Target, a LysR substrate-binding domain-containing protein from Pseudomonadota: DSGLIARSLGSLEFVTCATPAYLAAHGTPDHPVELEKGHTLVRYFFPGSGKQNTLELLQGDERVLVQSRHIVAVNDSNAYLAAGLAGLGVIHTLRFMVQPHIDAGALVPVLTRWSAPPNPLSVVYMPNRHLSARVRVFVDWLVELFAAHPHVRQ

Starting design, a 63-residue minibinder: SFPDFFRKSSDSDDLVVDDLDVDFVFANGVRAHVSKAVIDEDGIVSFYDDKGRKFMYFPPLPR

The site combined the target strand from L121 to Y125, a largely hydrophobic helical face including F138, W141, L142 and F146, and a more polar patch around S77 and N78. The binder's second strand paired with the target strand, its N-terminal loop and several strand residues covered the helix, and its fifth strand ran past S77 toward target F96 and H149. All structures were computed rather than measured, and each outcome came from comparing predicted interfaces. In every round, substitutions in the binder were judged against the baseline, the best design up to that point.

Round 1 introduced V22I and L61I, and the ranking stayed about the same. On the binder's second strand, I22 kept the valine's contacts with target V123 and Y125 and also reached F138. In the C-terminal loop, I61 lay against target A148 and H149, as leucine had. Both exchanges preserved hydrophobic character, and neither was retained.

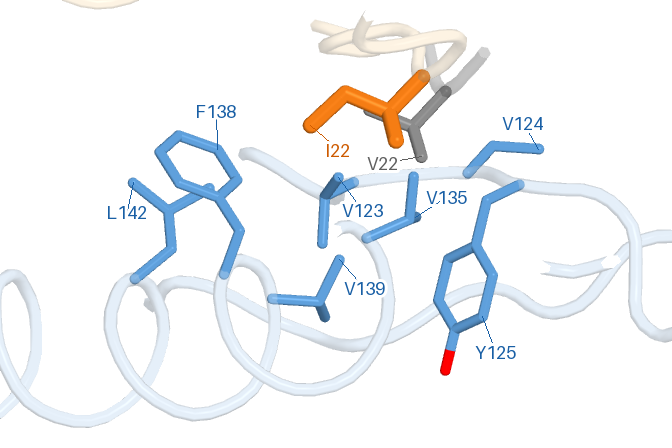
V22I is shown among target V123, Y125 and F138, with the old side chain in gray, the new one in orange and target residues in blue. Only one of the repeated predictions is pictured each time, with dashes for its possible hydrogen bonds; the discussion ignores those that don't recur across predictions.

In round 2, D23F and P62V had no appreciable predicted effect. Binder position 23 formed a backbone hydrogen bond with target V124 whether it held aspartate or phenylalanine, and the ring found no additional partner. Near the binder's C-terminus, valine gave up the proline's contact with target P150, so that contact appeared dispensable in this combination.

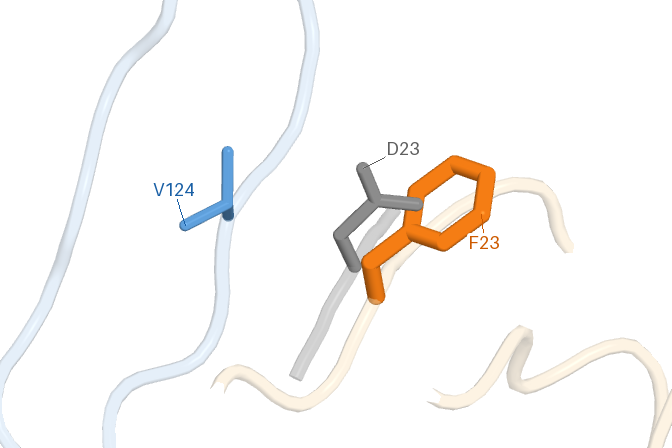
D23F is shown beside target V124.

Round 3 paired L20M with F24L and ranked level with the baseline. The flexible methionine, in a binder loop, stayed on target F138 and extended to R134. Binder F24, on the second strand, had sat among target L9, L121, V123 and L142, whereas the smaller leucine retained only V123. The design tolerated this reduced packing, although the methionine may have offset a small cost.

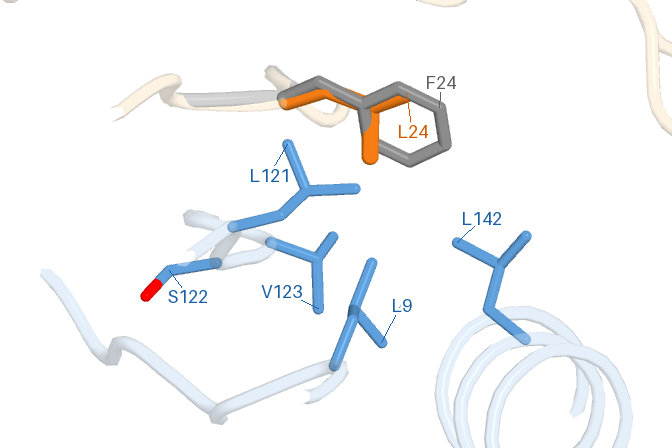
F24L is shown with target L9, L121, V123 and L142.

D23F and L61I were combined in round 4, leaving the modelled interaction essentially unchanged. Binder F23 again held the backbone bond to target V124, and I61 again met target A148 and H149. Each substitution had now been neutral with two different partners, which made hidden, cancelling effects less likely.

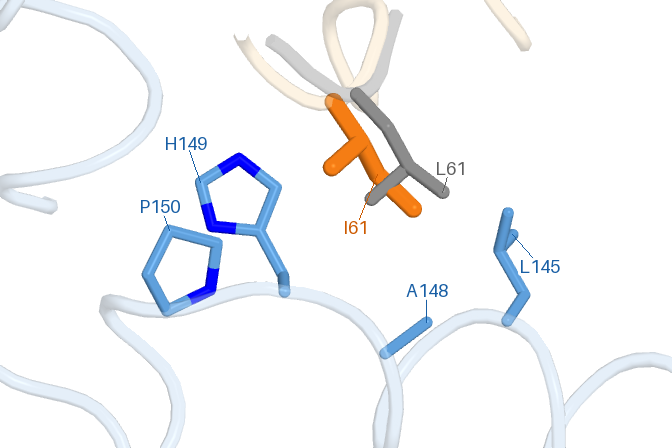
L61I is shown near target A148, H149 and P150.

Round 5 tested V22L with D23N, and the design ranked about where the baseline did. Like isoleucine, binder L22 added target F138 to its contacts with V123 and Y125. N23 removed a negative charge while keeping the bond to target V124, as expected for pairing between strands, which uses main-chain atoms.

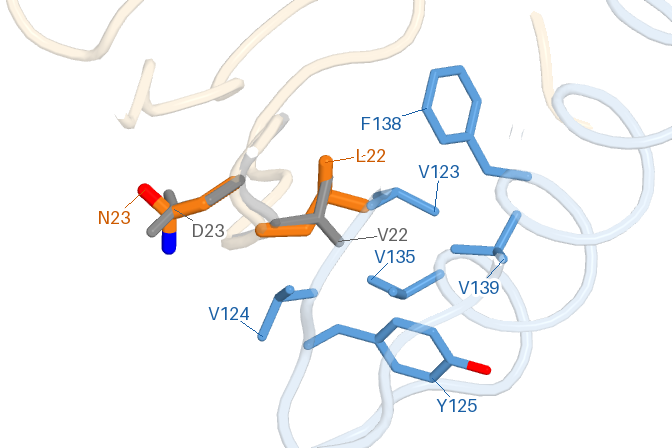
V22L and D23N are shown with target V123, V124, Y125 and F138.

For F24L and F55V in round 6, the predicted effect was negligible. Binder L24 was once more limited to target V123. On the fifth strand, F55 had rested on target P47 and made backbone hydrogen bonds to Y44 and S77, while valine only grazed S77. The contacts did not explain why these losses cost so little.

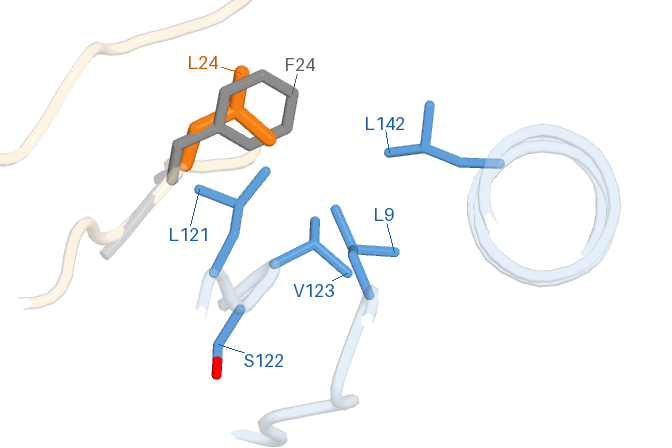
F24L is shown among target L9, L121, V123 and L142.

Round 7 brought in F5W and V22Y, without a clear shift in rank. In the binder's N-terminal loop, tryptophan kept target V137 but exchanged F138 for R134. Y22 spread beyond target V123 and Y125 to V135 and F138. There was evidently room for a ring at position 22, but the wider coverage brought no net predicted benefit.

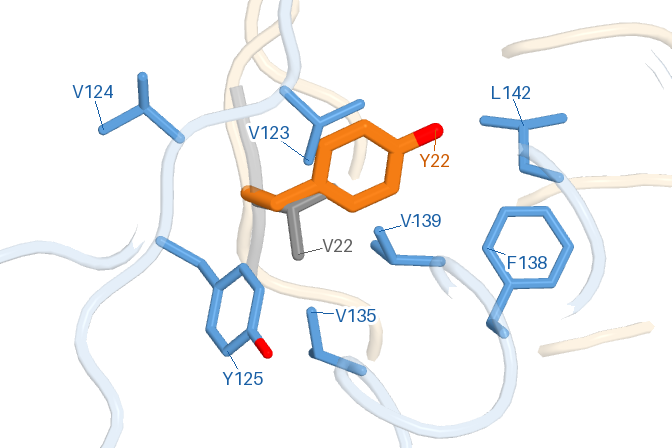
V22Y is shown with target V123, Y125, V135 and F138.

With N28V and R31F in round 8, the modelled interaction became weaker. Binder N28, in the loop after the second strand, had only brushed target N53, and valine made similarly marginal contact with target F46 and K51. On the third strand, R31 had scarcely reached target V124, whereas phenylalanine settled against F46. Elsewhere, binder F55 lost target P47 and binder M56 lost target F146, but both losses had also occurred in the neutral first round. Replacing two polar residues with hydrophobic ones may have disturbed the turn between the strands, though neither substitution was tested alone. The baseline was kept.

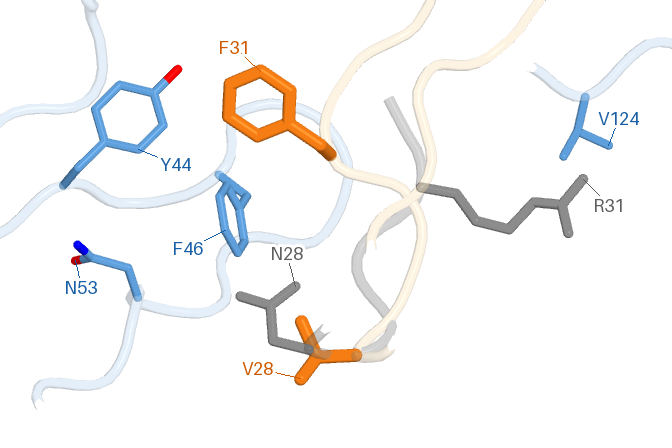
R31F and N28V are shown near target Y44, F46, N53 and V124.

In round 9, V17F and D23E made no real difference to the ranking. On the binder's first strand, F17 kept target F138 and added R134, while binder F5 lost its contact with F138, suggesting that packing had merely been redistributed. E23 preserved the backbone bond to target V124, like every other residue tried there.

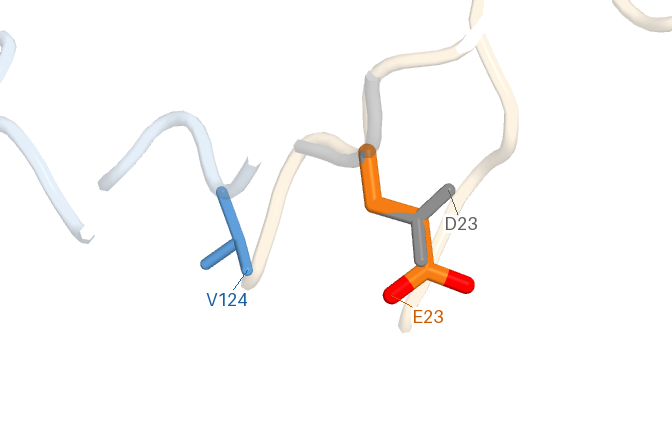
D23E is shown next to target V124.

Round 10 combined F26M and R53L, and the predicted effect was neutral. On the binder's second strand, methionine retained the ring's contacts with target L12 and F46 but traded L121 for N119. In the loop before the fifth strand, L53 stayed on target P47 and also met N75 and D76. A flexible nonpolar chain seemed an adequate stand-in for F26, while leucine could offer its new polar neighbours no side-chain hydrogen bonds.

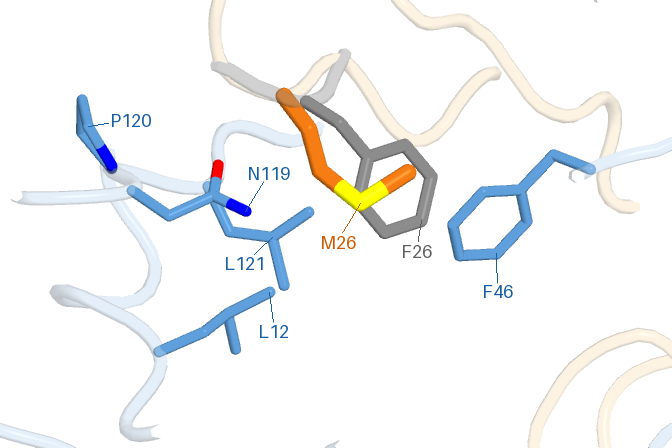
F26M is shown with target L12, F46, N119 and L121.

F5L and V22A, in round 11, left the design on a par with the baseline. Binder L5 covered target V137 and F138 and added W141, although binder P3 lost W141. A22 was too short to do more than skim target V123, Y125 and their neighbours. With residues from alanine to tyrosine tolerated, side-chain size at position 22 appeared to matter little.

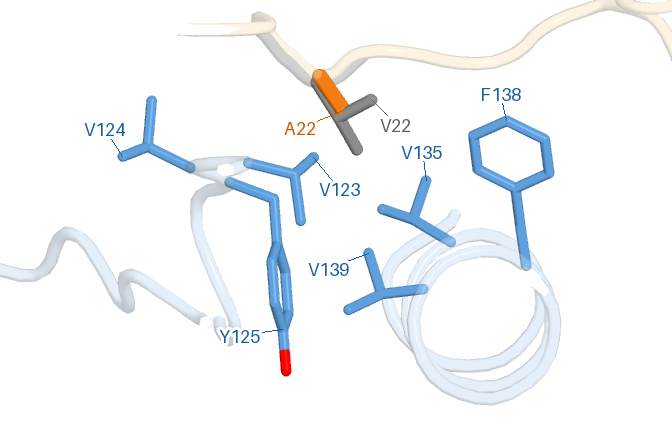
V22A is shown near target V123, Y125, V135 and F138.

Round 12 made F55I and P59Q, and the modelled interaction was about as strong as before. Binder I55 preserved the backbone bonds to target Y44 and S77 and the contact with P47, so these did not require a ring. In the loop after the fifth strand, Q59 gave up the proline's packing against target F96 and formed a backbone hydrogen bond to H149. That gain and loss may have balanced.

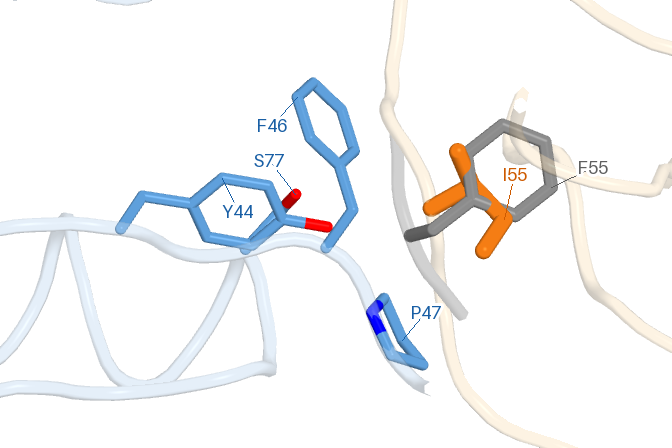
F55I is shown with target Y44, P47 and S77.

The predicted effect of D18N and I39V in round 13 was minimal. In a binder loop, N18 kept the backbone hydrogen bond to target R134 but, being uncharged, lost the salt bridge. V39, on the third strand, still reached target W141. The charge pair apparently contributed little, as is common for salt bridges exposed to water.

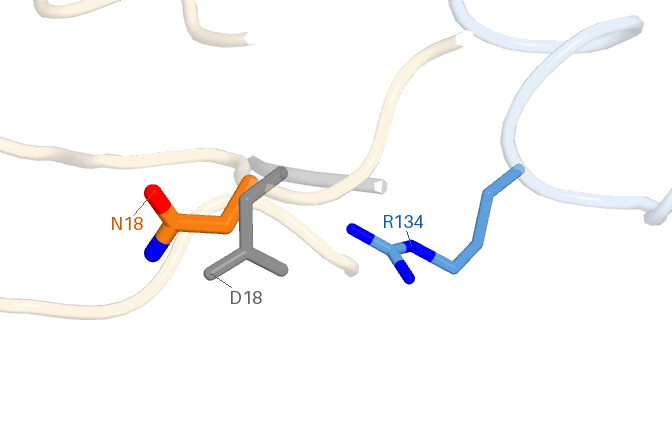
D18N is shown beside target R134.

Round 14 joined V22A to F26Y and again produced a similar rank. Binder A22 made only glancing contact with the target strand. Y26 held target L12 and L121 but lost F46, and its hydroxyl gained no hydrogen bond to the target. The starting design remained the baseline.

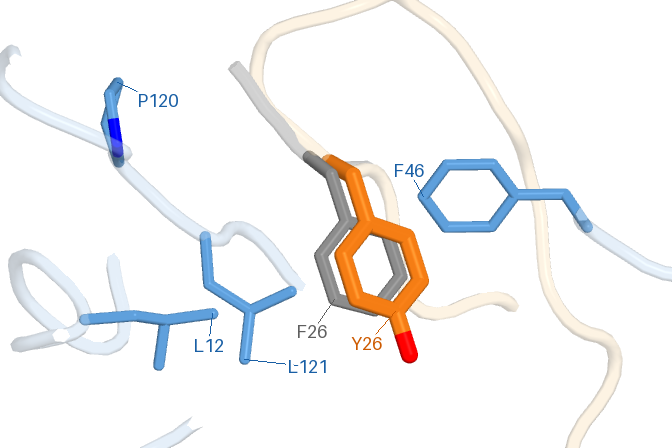
F26Y is shown among target L12, F46, P120 and L121.

In round 15, Y57Q and P59V made the modelled interaction stronger. On the binder's fifth strand, Y57 had packed against target S77, N78 and M97, whereas glutamine touched this area only lightly. V59 kept the proline's contact with target F96, added M97 and formed a backbone hydrogen bond to H149. Nearby, binder K54 gained a main-chain bond with target S77 and contact with N78, and binder M56 reached target L94.

Removing proline frees a backbone NH, and valine, unlike the glutamine of round 12, combined the H149 bond with hydrophobic packing. The slimmer residue at position 57 may also have let the strand settle closer to the target. The two contributions could not be separated, and both substitutions were carried into the new baseline.

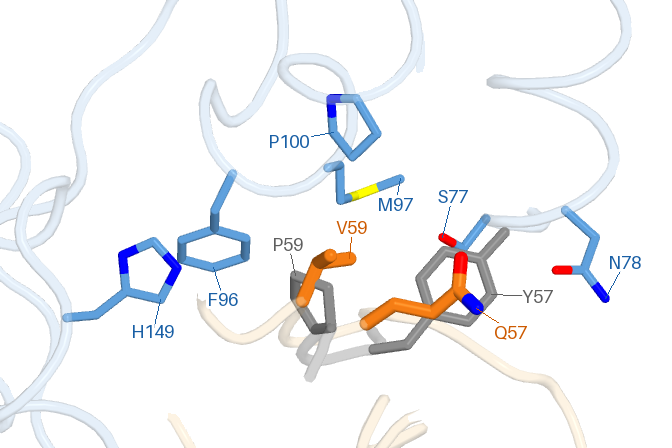
Y57Q and P59V are shown with target S77, N78, F96, M97 and H149.

Round 16 applied F24N and R53L to this baseline, and the predicted effect was strongly negative. Binder N24 retained only target L121, losing L9, V123 and L142, while L53 touched target P47 as arginine had. R53L had been tolerated in round 10, albeit in a different background, so F24N was the likelier cause. Leucine at position 24 had also shed contacts without a penalty, which pointed to polarity more than lost packing: an amide among nonpolar side chains gives up water without gaining hydrogen-bond partners. Both substitutions were dropped.

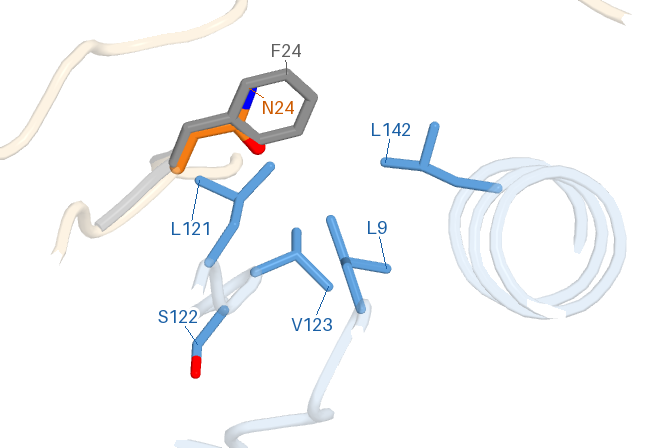
F24N is shown with target L9, L121, V123 and L142.

With F2P and K54T in round 17, the design ranked higher than the baseline. Binder F2 had lacked a stable target contact, whereas proline lay against W141, and binder P3, F5 and F6 gained contacts with target V137, R134 and F138, respectively. Just before the fifth strand, T54 lost the lysine's hydrogen bond to target N78 but kept its packing there and its main-chain pairing with S77. It also added backbone hydrogen bonds to target D76 and S77, while binder F55 lost its bond to target Y44. Proline may have steadied the N-terminal loop, and threonine suits an extended backbone, but either could have driven the gain. Both were retained.

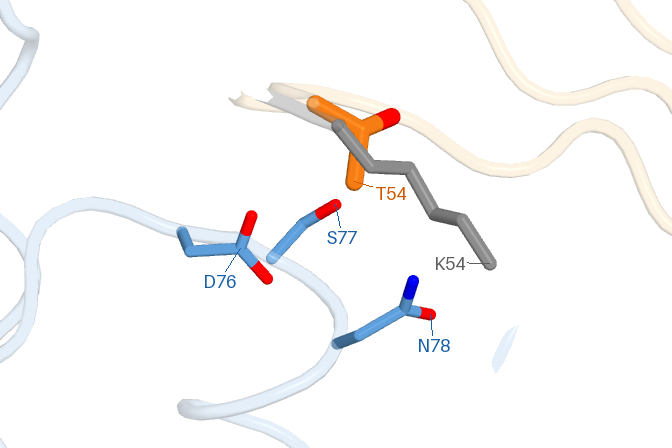
K54T is shown with target D76, S77 and N78.

This last design was the best overall, ranking above the start with a confidently predicted interface, and it carried F2P, K54T, Y57Q and P59V.

Final design: SPPDFFRKSSDSDDLVVDDLDVDFVFANGVRAHVSKAVIDEDGIVSFYDDKGRTFMQFVPLPR

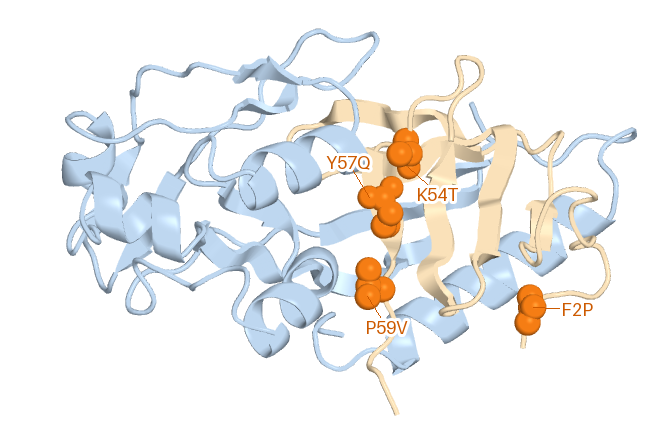
The whole final complex is shown with the target in pale blue, the binder in pale orange and the side chains that differ from the start as orange spheres.

Overall, the predictions favored a binder that paired with the target strand through the backbone at positions 23, 25 and 27 and set hydrophobic side chains beside it. Binder position 24, facing target L9, L121, V123 and L142, accepted phenylalanine or leucine, and position 26 accepted phenylalanine, tyrosine or methionine. Nonpolar binder residues at 3, 5, 6, 17, 20, 39, 45 and 47 covered the helix around target F138 and W141, while M56 and F58 met target F96 and F146.

The predicted gains came in pairs. One combined a smaller polar residue at binder position 57, near target S77, with valine at 59, which offered both packing and a backbone bond. The other combined proline at 2, against target W141, with threonine at 54, along target D76 to N78. Extra bulk at binder positions 5, 17, 22 or 23 brought no evident advantage, and the charge at 18 appeared optional. The predictions argued against making positions 28 and 31 hydrophobic together and, most strongly, against a polar side chain such as asparagine at 24.